# Nanobody edits against an Acidithiobacillus nucleotidyltransferase domain protein

The target was the polymerase beta nucleotidyltransferase domain-containing protein from Acidithiobacillus.

Target sequence: MHIHGQTLGKALRSQAKAQAQSMRNQIREQLVPAVAQYLPIESVWVFGSVARNEPSTNSDADVLLMLAAEIDEKTVFRSIRKALRDADLSFSCDVIAWTPKGYADRSSSQIAFFTEIMKERILLWESTNNRQNQYAG

Starting nanobody, numbered sequentially rather than by an antibody scheme: EVQLVESGGGLVQPGGSLRLSCVGSGRIVSKNGMGWYRQAPGQEPEFLARIMINGDTHYADSVKGRFTISRDLAKSTVYLQMDYLKPEDTAVYYCNAILLRSPREAWGQGTQVTVSS

The predicted pose of the binder on its target:
Amino acid sequence: MHIHGQTLGKALRSQAKAQAQSMRNQIREQLVPAVAQYLPIESVWVFGSVARNEPSTNSDADVLLMLAAEIDEKTVFRSIRKALRDADLSFSCDVIAWTPKGYADRSSSQIAFFTEIMKERILLWESTNNRQNQYAG
Amino acid sequence: EVQLVESGGGLVQPGGSLRLSCVGSGRIVSKNGMGWYRQAPGQEPEFLARIMINGDTHYADSVKGRFTISRDLAKSTVYLQMDYLKPEDTAVYYCNAILLRSPREAWGQGTQVTVSS
């Protein structure tokens, strides 16, 4: 009985991990290209339960966009909404976006929300090494 | 096959202007946001400008007001107009696209811009 409970617990954790990996793959393969058409992204990260491999059946994914330019919040919100519609994910995302100034300000203030995101976030996409892809051929 | 080819680089005096072109194969320019980056020797690549699929433009603060990104969809071409050039603008300039159906980036081979008296 006790062995059966541990076996069930491991199976449930394995299912949650597989779901988190599937959600991260969809974000990388579908959301990133969609966002890139509306916003100048530098990197895309996941945090929260998907980063911890702990999503429930109805979990939203928490996504952070690092932007390459200063962009007003209204334009950012409109662009994210369009990108989410275009990406057609099988789950909902909560997307936040930081401009370079927004990141710098939060990094200087070290508020708890910033610190928690930085601690748990997982990189899904980054533009900084794209010249190395050109040498692959 | 996705291909991007930059042209228009060269040697120019400080205060001068250049217009770079990036010709994209197929419908890459009309179907994707297009960007310009530069890299000087020993430095990290630097974002300059991007024109989004809807025509919105965004600029790095370092070039805002001096550089203008535009496109001609009929010619499958993206432009970077560079005015009031300074010696610190000396670099290899690259155009890029982030593909709609892939998280991969397409890059050109680059064009050299040298600003020197």
């Amino acid at each position: 009985m006790h062995i059966h409970g541990q076996t069930l617990g491991k199976a449930l954790r394995s299912q949650a991990k597989a779901q988190a990996q599937s959600m991260r793959n969809q974000i990388r393969e579908q959301l990133v290209p969609a966002v890139a058409q509306y916003l100048p992204i530098e990197s895309v990260w996941v945090f929260g339960s998907v980063a911890r491999n702990e999503p429930s059946t109805n979990s939203d994914a928490d996504v952070l966009l690092m932007l390459a330019a200063e962009i007003d919040e209204k334009t950012v919100f409109r662009s994210i909404r369009k990108a989410l519609r275009d990406a057609d994910l099988s789950f909902s995302c909560d997307v936040i976006a930081w401009t370079p100034k927004g990141y710098a300000d939060r990094s200087s203030s070290q508020i708890a929300f910033f610190t928690e995101i930085m601690k748990e976030r997982i990189l899904l996409w980054e533009s900084t090494n794209n010249r190395q892809n050109q040498y692959a051929g | 096959e996705v291909q991007l080819v930059e042209s228009g680089g060269g040697l120019v005096q400080p205060g001068g202007s250049l217009r770079l072109s990036c010709v994209g194969s197929g419908r890459i320019v009309s179907k994707n946001g297009m960007g310009w980056y530069r890299q000087a020797p020993g430095q990290e690549p630097e974002f300059l400008a991007r024109i989004m699929i809807n025509g919105d433009t965004h600029y790095a603060d370092s070039v805002k007001g001096r550089f203008t990104i535009s496109r001609d969809l009929a010619k499958s071409t993206v432009y970077l107009q560079m005015d009031y050039l300074k010696p610190e603008d000396t670099a290899v300039y690259y155009c890029n696209a982030i593909l709609l159906r892939s998280p991969r980036e397409a890059w050109g081979q680059g064009t050299q811009v040298t600003v020197s008296s």

All structures and binding effects described here were computed, not measured.

Trial 1. The edits were Y to F at position 59 in CDR2 and P to A at position 103 in CDR3. Y59 grazed target A69, while P103 lay against target R28, E29 and V32 and made a backbone hydrogen bond to W125. Predicted affinity stayed about level, and the starting design remained the baseline. F59 still grazed A69, and A103 kept the hydrogen bond while resting on target V32, P33 and W125. Neither the tyrosine hydroxyl nor the proline ring appeared essential.

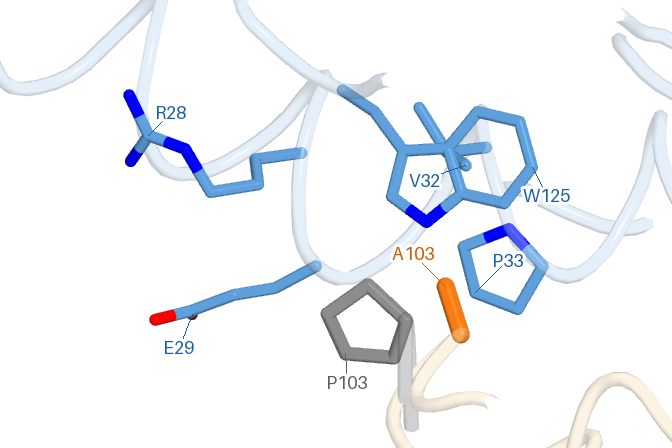
P to A at position 103, with the old side chain in gray, the new one in orange and target R28, E29, V32, P33 and W125 in blue. Dashes in these pictures mark polar contacts in a single prediction; the discussion ignores those that don't recur across predictions.

Trial 2. In CDR2, R to S at position 50 was paired with N to H at position 54. R50 rested on target P40, and N54 only just reached target K82. Predicted affinity fell sharply, and the baseline stood. The variant could not be placed reliably on the target. Serine may have been too short to cover P40, but its effect could not be separated from that of histidine.

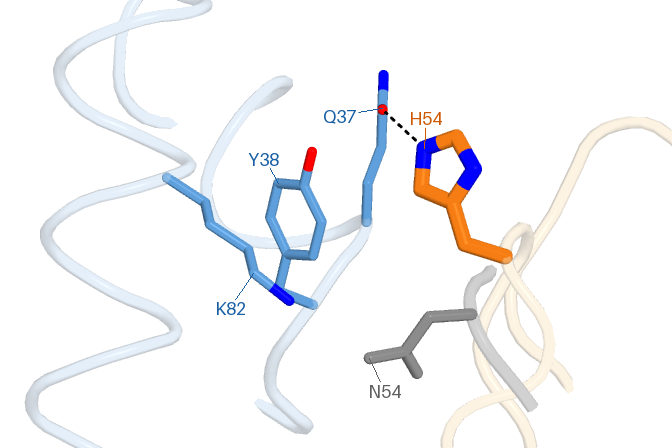
N to H at position 54, with target Q37, Y38 and K82.

Trial 3. This trial combined R to G at position 50 with E to Y at position 105 in CDR3. R50 contacted target P40, and E105 lay against target W125 and S127. The fall in predicted affinity was large, and neither edit was kept. No dependable model of the complex emerged. Glycine would remove the side chain covering P40, and tyrosine might crowd the surface near W125, so either could have contributed.

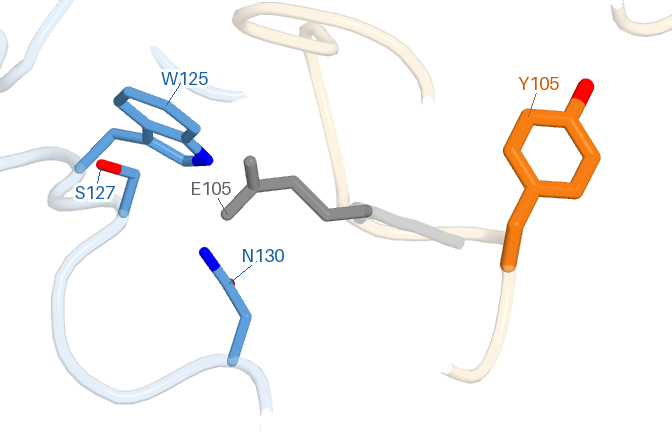
E to Y at position 105, overlaid on the baseline's pose, with target W125, S127 and N130.

Trial 4. The only edit was G to S at position 33 in CDR1, where the glycine backbone hydrogen-bonded to target Q37. Predicted affinity rose greatly, and the variant became the baseline. S33 kept that bond, packed against Q37 and added a hydrogen bond to the backbone of target A36. Binder M52 also gained contact with target P40. The small hydroxyl side chain probably filled a gap and gave an exposed backbone group on the target helix a partner.

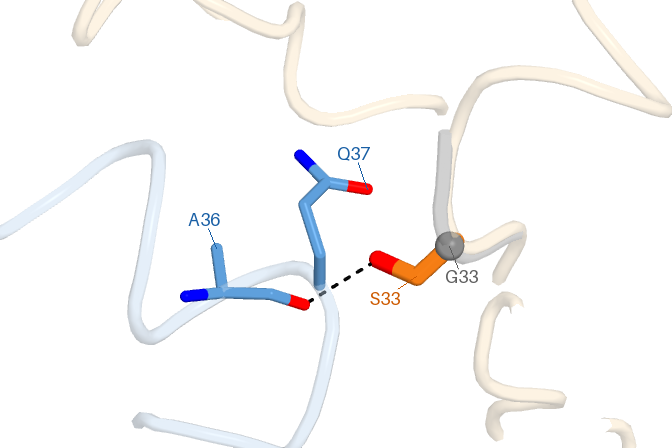
G to S at position 33, with target A36 and Q37.

Trial 5. N to D at position 54 came with P to A at position 103. In this baseline N54 had no consistent target contact, while P103 met target R28, E29 and V32 and bonded to W125 through its backbone. Predicted affinity rose, and both edits were carried forward. D54 packed against target Y38 and formed a salt bridge with K82, and A103 settled as in trial 1. Elsewhere, binder Y37 reached target N129 and binder D56 paired with target R78. A carboxylate facing lysine was a plausible source of the gain, since the earlier pair containing A103 had been neutral, but D54 was not tested alone.

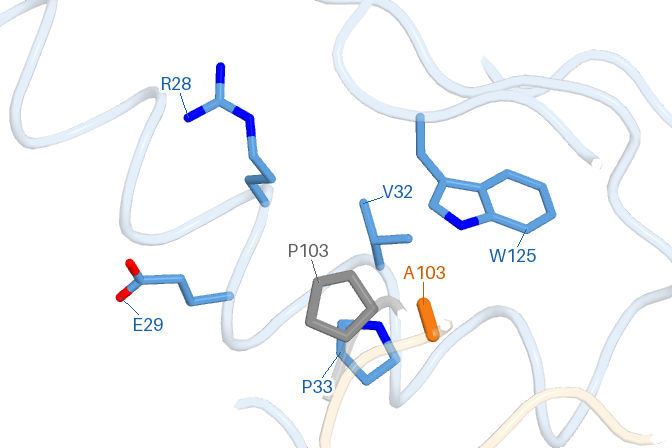
P to A at position 103, with target R28, E29, V32, P33 and W125.

Trial 6. The edits were S to Y at position 33 and L to F at position 99 in CDR3. S33 hydrogen-bonded to target A36 and Q37, whereas L99 merely brushed Q37. Predicted affinity fell steeply, leaving the baseline unchanged. The variant's position on the target was too uncertain to assign contacts. A tyrosine ring probably could not fit where serine had nestled against the helix, although F99 may also have played a part.

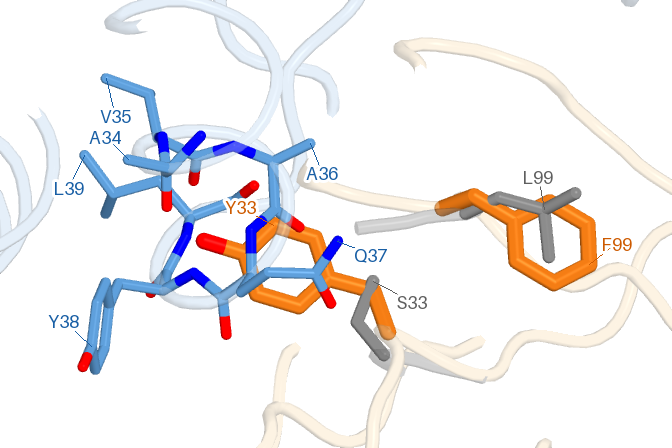
S to Y at position 33 and L to F at position 99, overlaid on the baseline's pose, with target A34 through L39.

Trial 7. CDR3 received R to G at position 101 and A to V at position 103. R101 lightly touched target E29 and P33, and A103 sat against target V32, P33 and W125. The pair lowered predicted affinity and was dropped. G101 retained only faint contact with P33. V103 kept the backbone bond and packing with W125, but touched target R28 instead of V32 and P33. Branched valine may have fitted less well against the helix, or glycine may have loosened the loop.

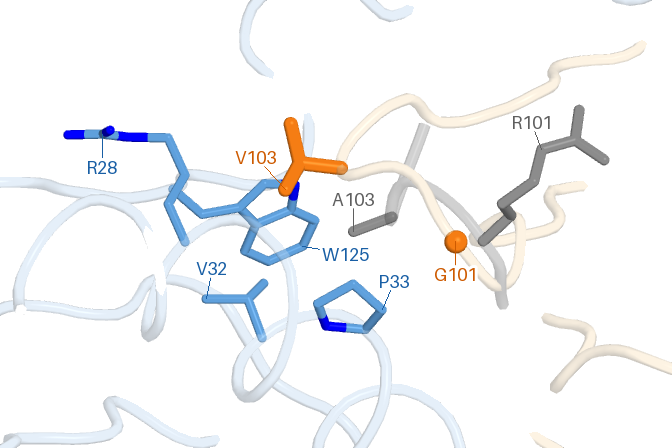
A to V at position 103 and R to G at position 101, with target R28, V32, P33 and W125.

Trial 8. The single edit was M to Y at position 52 in CDR2, where methionine lay along target Q37, Y38, L39 and P40. A large fall in predicted affinity followed, so M52 was retained. Y52 touched the same residues, but the nanobody shifted. Binder R50 lost target P40, binder F47 lost target A68, and binder D54 no longer packed against target Y38. New contacts, including binder H58 with target A68, evidently did not compensate. The rigid ring probably displaced the binder from a fit that flexible methionine allowed.

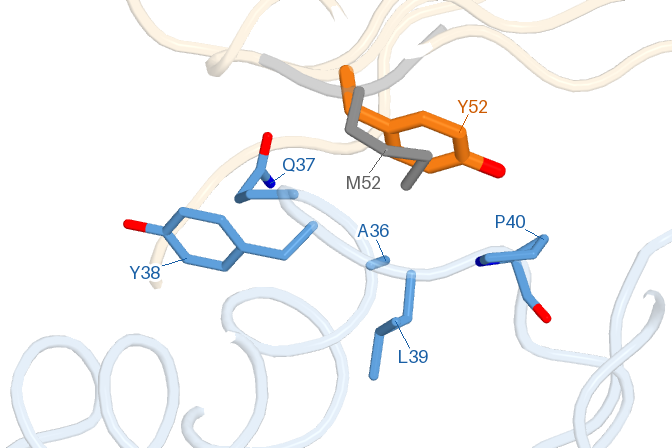
M to Y at position 52, with target A36 through P40.

Trial 9. D to L at position 54 was combined with A to F at position 103. D54 contacted target Y38 and formed the salt bridge with K82, while A103 met target V32, P33 and W125. Predicted affinity fell far below that of the baseline, which was kept. No reliable bound arrangement was found. Leucine could not supply the charge pair, and phenylalanine was probably too bulky for alanine's place, but their shares of the loss were unresolved.

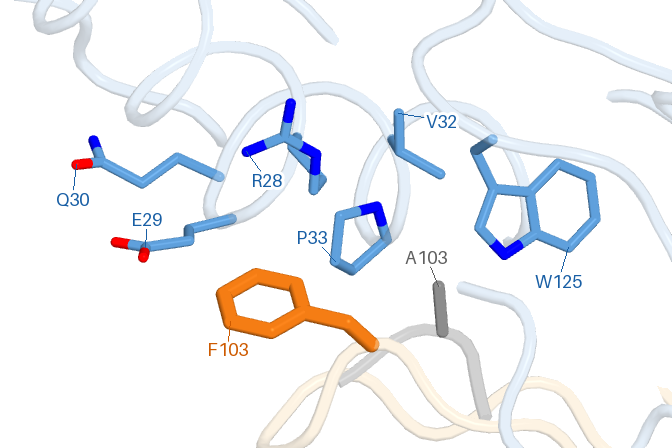
A to F at position 103, with target R28, E29, Q30, V32, P33 and W125.

Trial 10. Neighboring CDR2 residues were edited, I to Y at position 53 and D to G at position 54. I53 packed against target Q37 and Y38, its backbone hydrogen-bonded to that of Q37, and D54 engaged target Y38 and K82. Both edits were discarded after predicted affinity fell heavily. The modelled complex was too uncertain to interpret. Glycine removed the charge facing K82, and either edit might have distorted the turn that presented the binder's backbone to Q37.

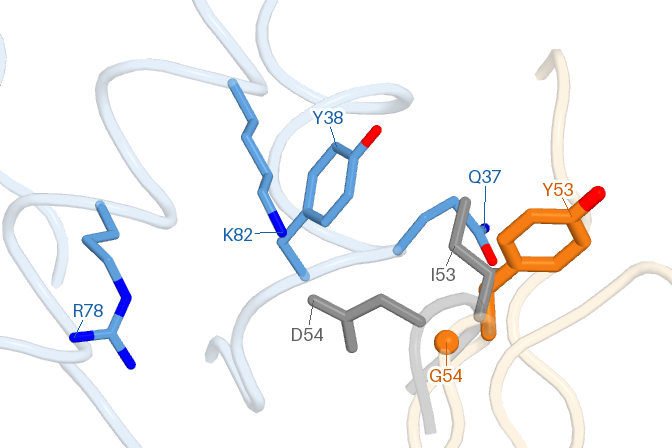
I to Y at position 53 and D to G at position 54, with target Q37, Y38, R78 and K82.

Trial 11. The edits were K to E at position 31 in CDR1 and S to N at position 102 in CDR3. K31 skimmed target Q37, and S102 skimmed target P33. Predicted affinity rose, making this variant the baseline. E31 and N102 made the same marginal contacts. In the framework, binder W107 gained target N130 and binder P45 lost target Q132. These contacts did not clearly explain the rise, and neither edit could be credited alone.

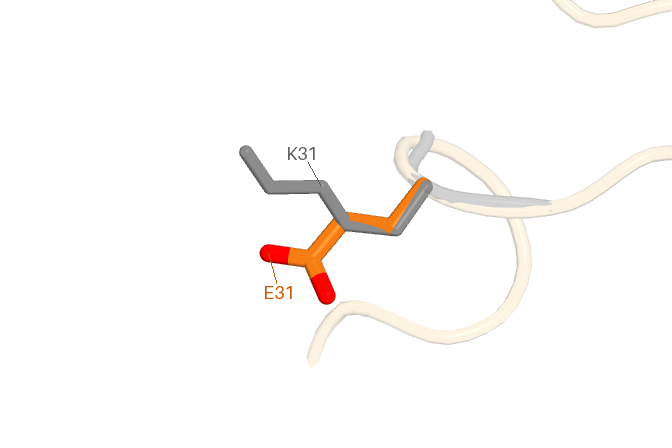
K to E at position 31, with no target residue near enough to be drawn.

Trial 12. A to I at position 103 was tried alone. A103 rested on target V32, P33 and W125, with a backbone hydrogen bond to W125. Predicted affinity fell sharply, and alanine stayed. I103 preserved all those contacts, and binder L100 even gained target P33, so the contacts did not account for the loss. A larger, branched side chain may have strained the loop or its fit, consistent with the falls in the variants carrying valine or phenylalanine here.

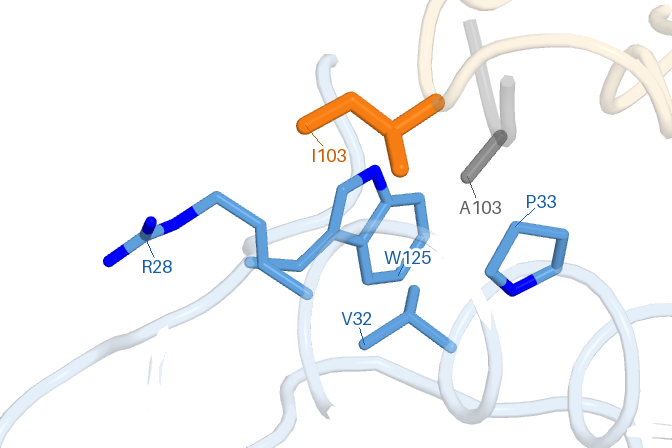
A to I at position 103, with target R28, V32, P33 and W125.

Trial 13. The edit was D to Y at position 56 in CDR2, where the aspartate in this baseline made only glancing contact with target T75. Predicted affinity fell, and the edit was not adopted. Y56 packed against T75 and hydrogen-bonded to target R78, while binder W107 lost target N130. A negative charge near R78, with which D56 had paired in trial 5, may have been worth more than the added packing.

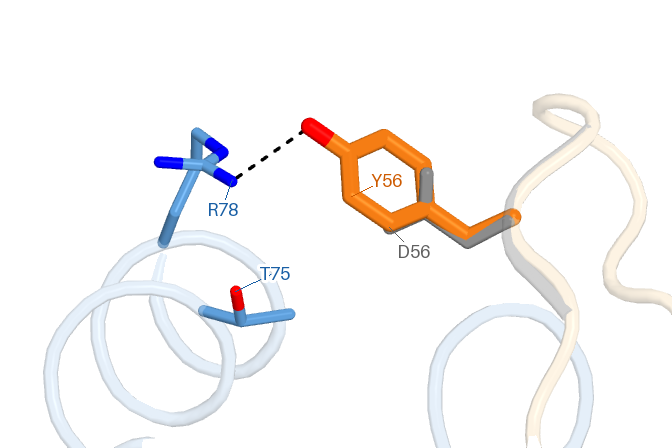
D to Y at position 56, with target T75 and R78.

Trial 14. R to N at position 50 accompanied M to T at position 52. R50 lay against target P40, and M52 now spanned target Q37, Y38 and L39. The result was a fall in predicted affinity, and the baseline held. N50 still reached P40, but T52 kept only Y38. Short, polar threonine probably covered this stretch less well than methionine, though the loss of arginine could also have mattered.

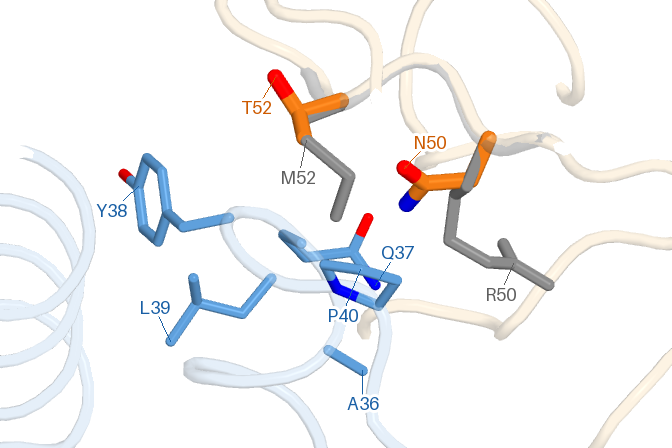
M to T at position 52 and R to N at position 50, with target A36 through P40.

Trial 15. This trial joined M to I at position 52 with D to S at position 54. M52 covered target Q37 through L39, and D54 met target Y38 and K82. Predicted affinity fell by a wide margin, so neither edit was carried forward. The variant had no trustworthy placement on the target. Serine could not form the salt bridge, and isoleucine, though hydrophobic, may have lacked methionine's reach.

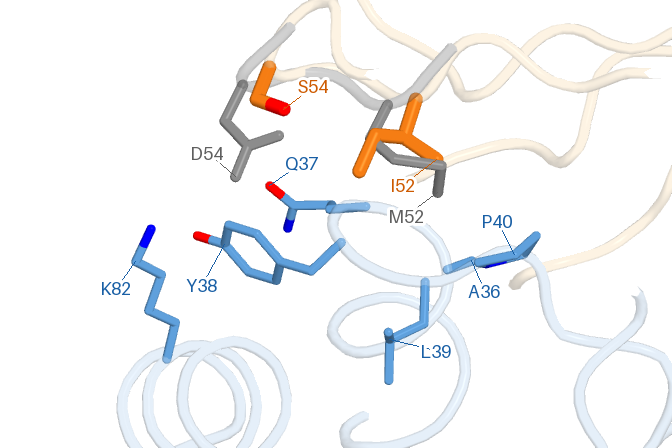
M to I at position 52 and D to S at position 54, with target A36 through P40 and K82.

Trial 16. The edits were R to M at position 50 and M to I at position 52. R50 touched target P40, and M52 touched target Q37, Y38 and L39. There was a steep fall in predicted affinity, and the baseline remained. M50 packed against L39 and P40, and I52 against Q37 and Y38. Binder S33 exchanged its bond to target A36 for new ones to Q37, while binder I53 lost its backbone bond and packing with Q37. The pair seemed to preserve hydrophobic coverage at the cost of disturbing the neighboring hydrogen bonds.

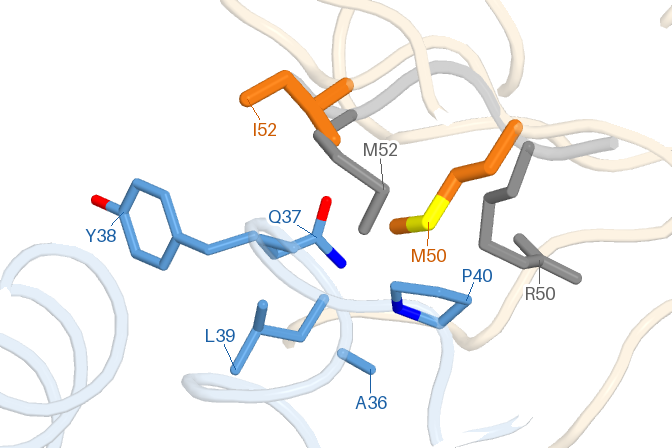
M to I at position 52 and R to M at position 50, with target A36 through P40.

The best design was the baseline established in trial 11, with predicted affinity far above that of the start and a confidently modelled interface. It carried K to E at position 31, G to S at position 33, N to D at position 54, S to N at position 102 and P to A at position 103.

Final sequence: EVQLVESGGGLVQPGGSLRLSCVGSGRIVSENSMGWYRQAPGQEPEFLARIMIDGDTHYADSVKGRFTISRDLAKSTVYLQMDYLKPEDTAVYYCNAILLRNAREAWGQGTQVTVSS

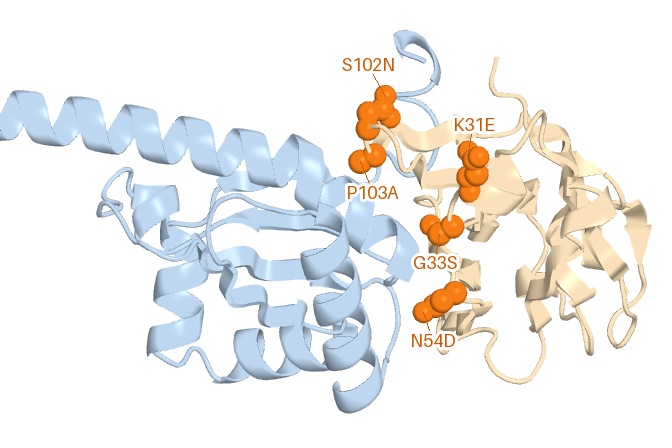
The whole final complex, with the target in pale blue, the binder in pale orange and side chains that differ from the start as orange spheres.

Overall, the predictions favored a binder fitted closely to target A36 through P40, with backbone hydrogen bonds to Q37 from binder positions 33, 53 and 98. The clearest gain came from a small hydrogen-bonding side chain, serine, at binder position 33. Long, flexible methionine was preferred at 52, and every variant that replaced binder R50 beside target P40 fared worse, though always with a second edit.

Around that core, the predictions favored acidic binder residues at 54 and 56, near target K82 and R78, and a compact residue such as alanine at 103, which joined binder I98 and E105 against target W125. Binder E31 and N102 were supported only as a pair. The changes to avoid were aromatic or β-branched residues at 52, bulk at 103 and, on the evidence of paired edits, tyrosine at 33 or 53 and loss of the charge at 54.